The target is a thioredoxin family protein, and the sequence used may be just one domain of it. The site is mainly a helical face, along with the loop just before it and part of a second helix. The binder is a 122-residue nanobody, numbered sequentially along its chain rather than by an antibody scheme.

Target sequence: MDIKILGTGCCNCLRLEVLVLEVLDELRVRGATVEKVADERTMSYFLVGDSPPGLVINGELVSAGRVPSKSEISRWITKVMGEIEHE

Starting nanobody: QVQLVESGGGLVQAGGSLRLSCAASGRISDYSYVGWFRQAPGKERDIVAAIMNVGGKTYYADSVKGRFTISRDNAKNTVYLQMNSLKPEDTAVYYCNAEKLYYDSTDPETSWGQGTQVTVSS

Structure prediction before any mutation:
């Protein structure tokens, strides 16, 4: 599972990273990577340029311009875990 | 809300070291993270480092990696920022910050300290 946090250096970007890590720990996810990305090209590719933070899970943007709740992040990660298992 | 008090700021020559302390009025293990932000004149407040409750994982801004170390002492309810190899661009007011992040809410419980000045002369 590959997770990208788009944006850095802001309170909301830190909050998002914390929530993602808490959810991964609570769900006991193994082998997940969490990468923080702030380069202009990646931000533009996901259309998050002026709306950090963005949350990308396995290449899909699931949230932008806000900090999702823990319950939202948990549902998105659980959905992707079901997709990986199906492979 | 927890109260946070920073100390350890001051004037130091480039290449020197300082250790900042952030004393909390309550248990820091009750918070999702405790961190340090800094604000230089005419700039926005930027994250420097944070220590997370989950797994004790740490975060560092790229500009301070390898030079700054965040740590915590849960028995003393204190978080430390060891700042080594200081540069003039590290000059800023340093703020301690702690937040509780709730499962079903997007509104964190946020606490900020008063700030401590760090000035690095060349």
């Amino acid at each position: 599972m590959d997770i990208k946090i788009l944006g850095t250096g802001c309170c909301n970007c830190l909050r998002l990273e914390v929530l993602v890590l808490e959810v991964l720990d609570e769900l006991r996810v193994r082998g997940a990577t969490v990468e923080k990305v702030a380069d202009e090209r990646t931000m533009s590719y996901f259309l998050v340029g002026d709306s950090p933070p963005g949350l990308v899970i396995n290449g899909e943007l699931v949230s932008a311009g806000r900090v999702p709740s823990k319950s939202e992040i948990s549902r998105w990660i659980t959905k992707v875990m079901g997709e990986i298992e199906h492979e | 809300q927890v109260q946070l008090v920073e100390s350890g700021g001051g004037l130091v020559q480039a290449g020197g070291s300082l250790r900042l302390s952030c004393a909390a009025s309550g248990r820091i293990s009750d918070y999702s993270y405790v961190g340090w932000f800094r604000q230089a004149p005419g700039k926005e407040r930027d994250i420097v480092a944070a220590i997370m409750n989950v797994g004790g994982k740490t975060y560092y801004a790229d500009s301070v990696k390898g030079r700054f170390t965040i740590s915590r002492d849960n028995a003393k309810n204190t978080v430390y920022l060891q700042m080594n190899s200081l540069k003039p661009e590290d000059t800023a007011v340093y703020y301690c910050n702690a937040e509780k992040l709730y499962y079903d809410s997007t509104d964190p419980e946020t606490s900020w300290g008063q700030g401590t000045q760090v000035t690095v002369s060349s």

The target's helix offers nonpolar Leu14, Val18, Leu19 and Leu21 among charged Arg15, Glu17, Glu22, Asp25 and Glu26. All structures and binding outcomes here are computed, and none is measured. Every substitution is in the nanobody, and each variant is built on and compared with the current lead, initially the starting design.

## Variant 1: L101F

Leu101 in CDR3 lies against the target's Arg15, Val18 and Leu19. With L101F the design ranks higher and becomes the current lead. Phenylalanine meets the same residues, and its broader ring probably covers this largely nonpolar patch more fully.

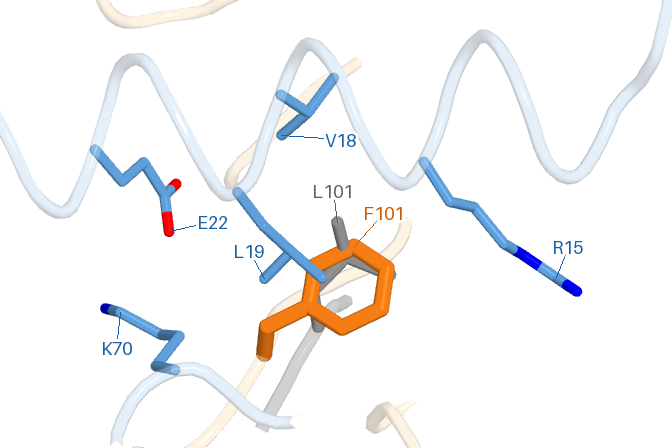
L101F is shown near the target's Arg15, Val18 and Leu19, with the old side chain gray, the new one orange and target residues blue. Each close-up shows one of several predicted models, with close polar atoms joined by dashes; the discussion ignores those that don't recur across predictions.

## Variant 2: S32N/Y103G

Ser32 in CDR1 hydrogen-bonds to the target's Glu22, while Tyr103 in CDR3 rests on target Lys70, Ser71 and Ser74 and makes a backbone hydrogen bond with Ser71. The pair S32N/Y103G ranks lower. Asn32 keeps the bond to Glu22, but Gly103 only grazes Lys70, and Phe101 slips off target Val18. Lost packing or a looser CDR3 could be responsible, though the substitutions cannot be judged separately.

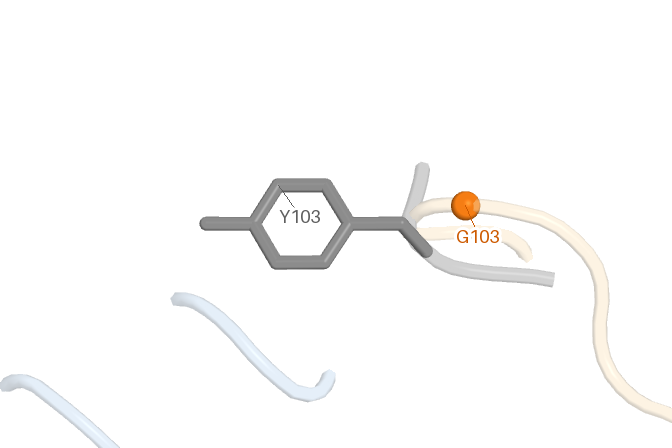
Y103G is shown with the old binder laid onto the new pose and no target residue near enough to draw.

## Variant 3: S32I

S32I alone replaces the serine bonded to the target's Glu22. This variant ranks far lower, and no reliable binding pose emerges. A bulky, branched side chain with no hydrogen-bond donor may fit poorly beside the carboxylate, but there are no contacts to confirm that.

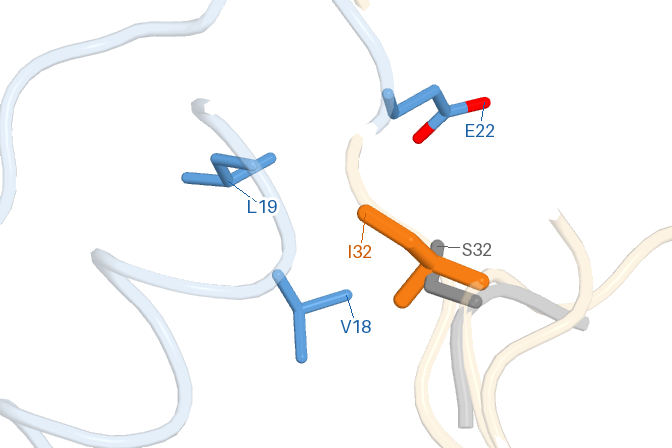
S32I is shown with the target's Val18, Leu19 and Glu22.

## Variant 4: Y103H

Y103H changes the ring that lies on the target's Lys70, Ser71 and Ser74. The ranking is essentially unchanged, so the lead keeps tyrosine. Histidine preserves the Lys70 contact and backbone bonding to Ser71, and a new hydrogen bond to target Glu26 may offset its reduced packing.

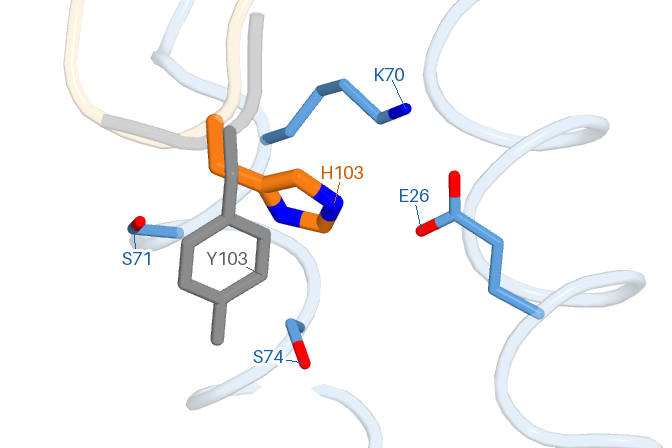
Y103H appears beside the target's Glu26, Lys70, Ser71 and Ser74.

## Variant 5: Y59F

In the current lead, Tyr59 of CDR2 touches the target's Leu14 and hydrogen-bonds to the backbone of Gly9. Y59F ranks higher and is carried forward. Phe59 packs against both residues, suggesting that a plain ring settles here better than one whose hydroxyl needs a polar partner.

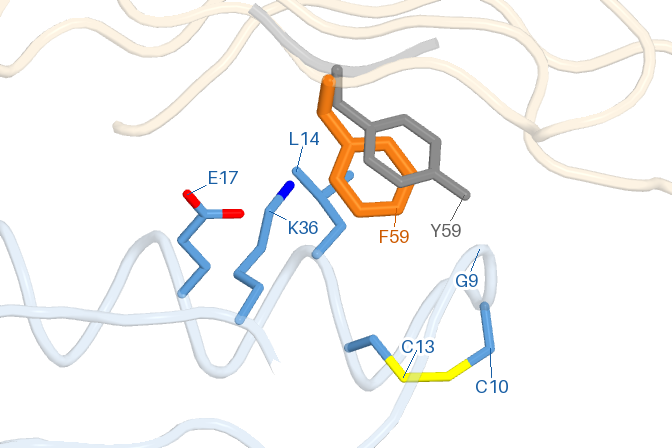
Y59F is shown with the target's Gly9, Cys13, Leu14 and nearby residues.

## Variant 6: D107Y

Asp107 in CDR3 has no persistent contact with the target. D107Y ranks about level with the lead and is not kept. Tyrosine finds no steady partner either, which likely explains the indifference.

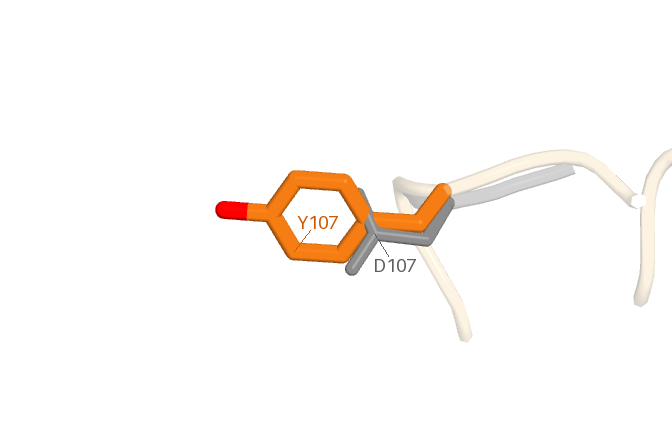
D107Y is shown with no target residue close enough to draw.

## Variant 7: F101V

F101V shrinks the side chain covering the target's Arg15, Val18 and Leu19. The design ranks lower. Valine reaches only Leu19, so it appears too short to span the patch.

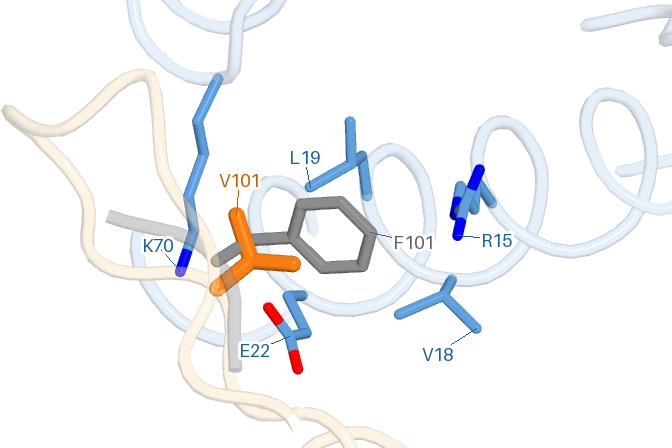
F101V is shown opposite the target's Arg15, Val18 and Leu19.

## Variant 8: F101L

F101L puts the original leucine back where the ring meets target Arg15, Val18 and Leu19. It ranks lower than the lead. Leucine holds Val18 and Leu19 but this time misses Arg15. Nonpolar character alone seems insufficient, with the ring's larger surface the likely advantage.

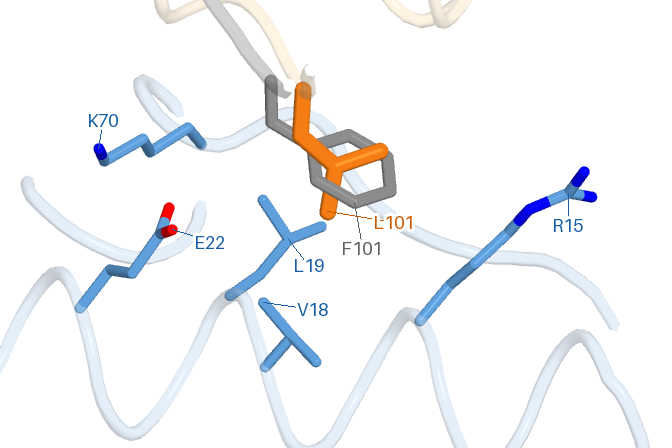
F101L is shown among the target's Arg15, Val18 and Leu19.

## Variant 9: E99D/F101L

Glu99 in CDR3 forms a salt bridge with the target's Arg15, which Phe101 also touches alongside Val18 and Leu19. Together, E99D/F101L rank far lower. Asp99 still makes the bridge, and Leu101 again misses Arg15. The drop exceeds that of F101L alone, so the shorter acid probably adds a cost, perhaps through poorer bridge geometry.

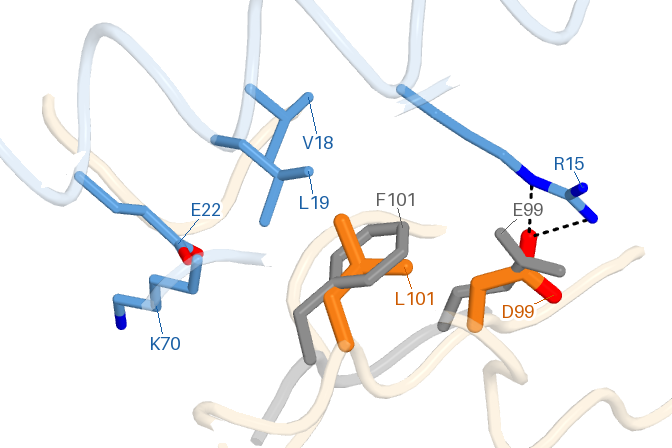
E99D/F101L is shown with the target's Arg15, Val18 and Leu19.

## Variant 10: M52F/F59Y

Within CDR2, Met52 contacts the target's Glu17 and Val18, and Phe59 contacts Gly9 and Leu14. M52F/F59Y leaves the ranking about where it was, and the lead stands. Phe52 adds contacts with target Leu14 and Leu21, while Tyr59 gives up Gly9 and Phe101 loses Val18. Gains and losses may cancel.

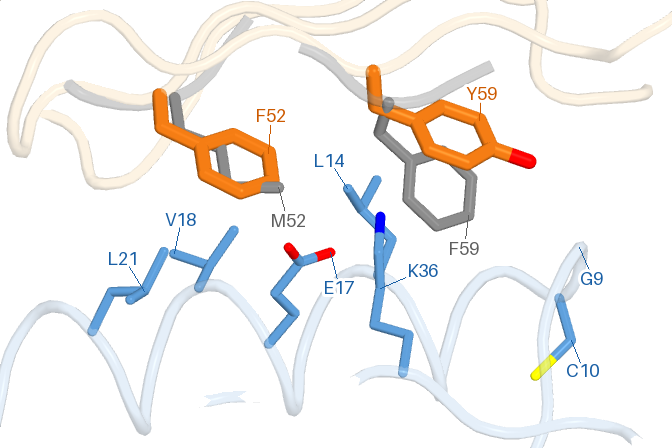
M52F/F59Y is shown with the target's Gly9, Leu14, Glu17, Val18 and Leu21.

## Variant 11: M52I/S105K

Met52 sits on the target's Glu17 and Val18, and Ser105 in CDR3 just brushes target Ser69. M52I/S105K ranks higher, and both substitutions enter the lead. Ile52 spans target Leu14, Glu17, Val18 and Leu21, whereas Lys105 has no stable partner. The nanobody's Phe59 also gains Cys13, and Tyr103 shifts toward Glu26, forming a hydrogen bond. Wider coverage of the helix is a plausible cause, but neither substitution is tested alone.

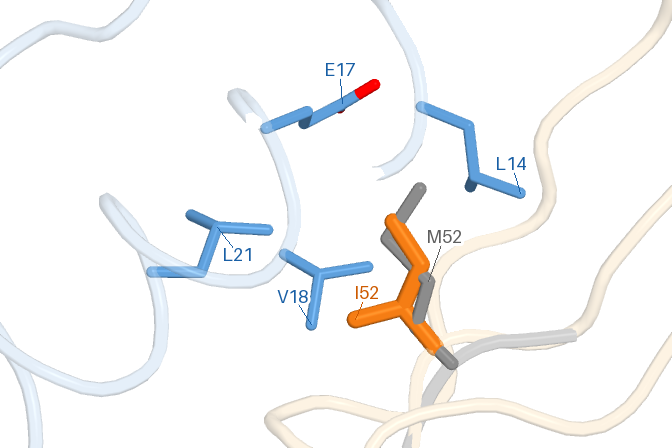
M52I is shown against the target's Leu14, Glu17, Val18 and Leu21.

## Variant 12: F59Y

Phe59 now lies on the target's Gly9, Cys13 and Leu14. Restoring the hydroxyl with F59Y ranks lower. Tyrosine leaves that patch for target Lys36, and the nanobody's Asp62 loses its hydrogen bond to Thr8. This supports the inference that the spot prefers a wholly nonpolar ring.

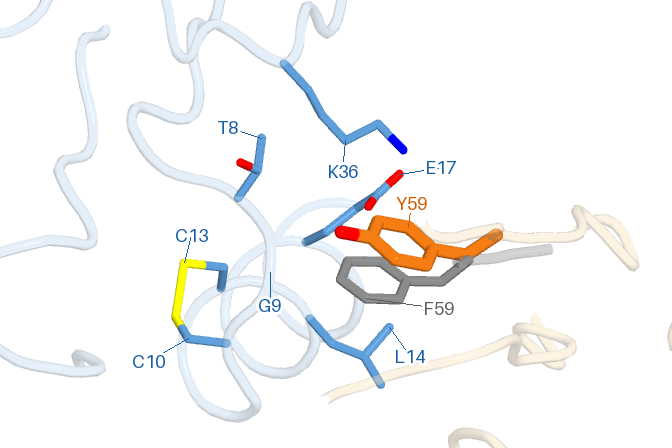
F59Y is shown near the target's Gly9, Cys13, Leu14 and Lys36.

## Variant 13: E99Y

E99Y replaces the acid paired with the target's Arg15. The result ranks far lower. Tyrosine packs against the arginine but cannot form a salt bridge, and Tyr103 loses its hold on target Glu26. Taken with E99D, this suggests that both the charge and the reach of glutamate matter.

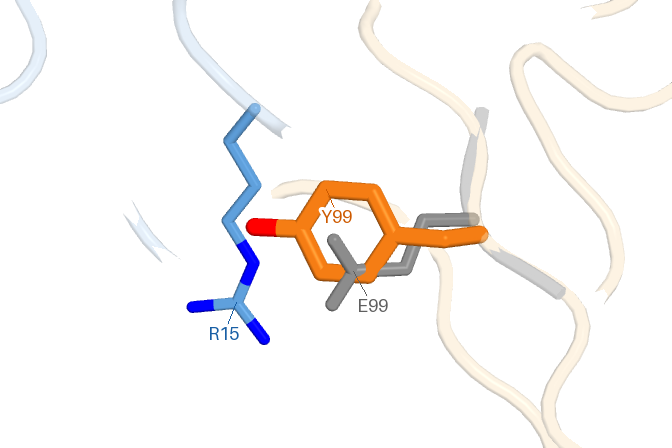
E99Y is shown next to the target's Arg15.

## Variant 14: A50P/I52W

Ala50 in CDR2 touches the target's Leu14, and Ile52 covers Leu14, Glu17, Val18 and Leu21. The A50P/I52W variant ranks far lower, with no dependable pose. Proline might distort the nanobody's strand, or tryptophan might crowd the helix, and either could be enough.

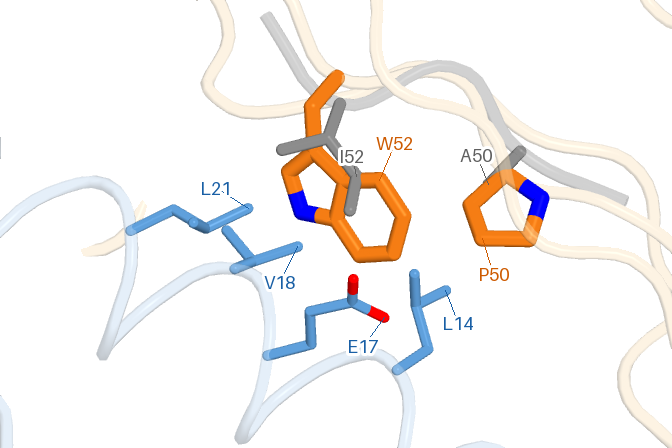
A50P/I52W is laid onto the earlier design's pose, beside the target's Leu14, Glu17, Val18 and Leu21.

## Variant 15: Y103N

Tyr103 packs on the target's Glu26 and Lys70 and has hydrogen bonds with Glu26 and Ser71. Y103N ranks much the same and is not adopted. Asparagine retains only the Lys70 contact, so the tyrosine's other interactions apparently add little.

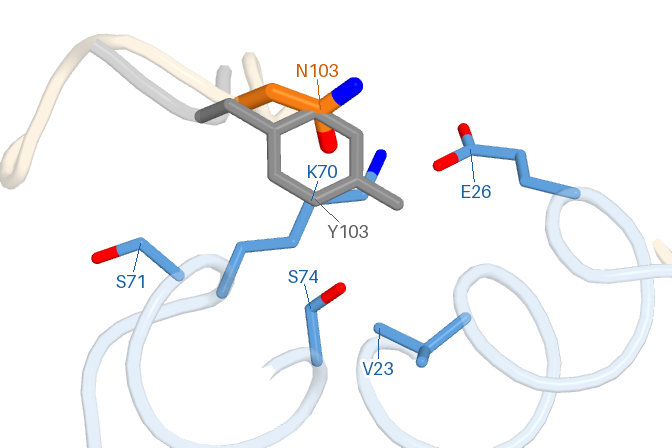
Y103N is shown with the target's Glu26, Lys70, Ser71 and their neighbors.

## Variant 16: S32P

S32P removes the hydroxyl that bonds to the target's Glu22. The design ranks lower. Proline packs on Val18 and Glu22 without a hydrogen bond, while the nanobody's Ile52 loses Leu21 and Val54 loses Glu22. The missing bond and a stiffer CDR1 may both contribute.

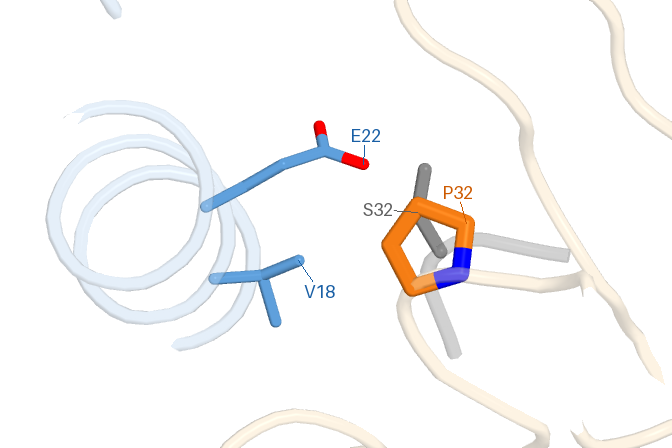
S32P appears with the target's Val18 and Glu22.

## Variant 17: Y33L

Tyr33 in CDR1 lies across the target's Leu14 and Val18. With Y33L, the variant ranks lower. Leucine touches only Leu14, and the nanobody's Ile47 and Ala50 both lose that residue. The ring probably supports the surrounding nonpolar cluster as well as making its own contacts.

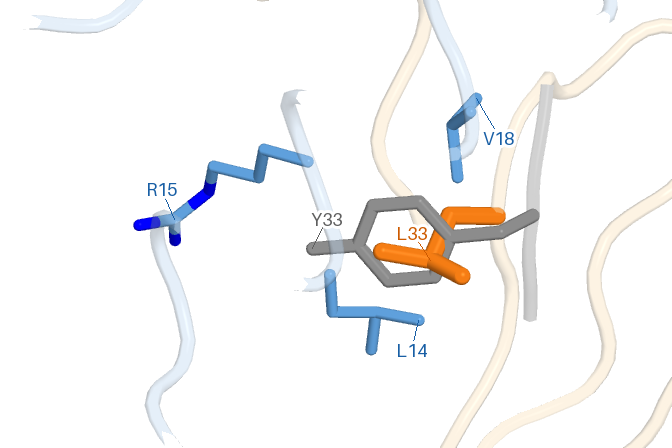
Y33L is shown facing the target's Leu14, Arg15 and Val18.

## Variant 18: F59D

F59D puts an acid in place of the ring on the target's Gly9, Cys13 and Leu14. It ranks lower. Asp59 forms a salt bridge with target Lys36, but it abandons the packing and sits close to the like-charged Glu17. The new bridge seems too little to repay those costs.

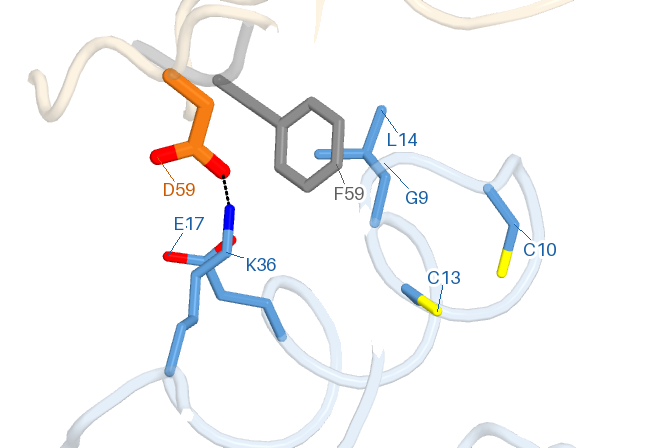
F59D is shown with the target's Gly9, Leu14, Glu17 and Lys36.

## The resulting design

The best design overall is variant 11, carrying M52I/Y59F/L101F/S105K. It ranks far higher than the start, and its predicted interface is of moderate confidence.

Final nanobody: QVQLVESGGGLVQAGGSLRLSCAASGRISDYSYVGWFRQAPGKERDIVAAIINVGGKTFYADSVKGRFTISRDNAKNTVYLQMNSLKPEDTAVYYCNAEKFYYDKTDPETSWGQGTQVTVSS

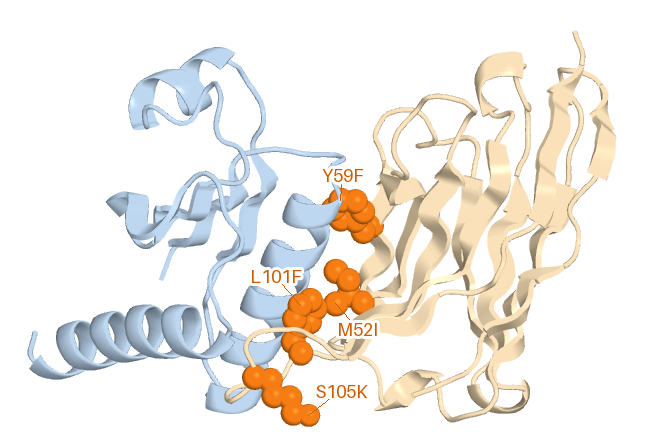
The whole complex is shown with the target pale blue, the binder pale orange and side chains that differ from the start as orange spheres.

## What the target wants

The predictions favor broad nonpolar coverage of the target's helix. In the nanobody, that means phenylalanine at 101 over Arg15, Val18 and Leu19, phenylalanine at 59 over Gly9, Cys13 and Leu14, and tyrosine at 33 over Leu14 and Val18. Isoleucine at 52 extends the coverage to Leu21, although its benefit is seen only together with Lys105. The nanobody's Phe37, Ile47 and Val54 flank this core but are never varied.

The modelled interface also favors glutamate at 99 for the target's Arg15 and serine at 32 for Glu22. Position 103 accepts histidine or asparagine, and 107 accepts tyrosine, without gain. The predictions argue against smaller aliphatic residues at 33 or 101, a hydroxyl or acid at 59, a shortened or uncharged residue at 99, and isoleucine or proline at 32. They also disfavor the pairs S32N/Y103G and A50P/I52W.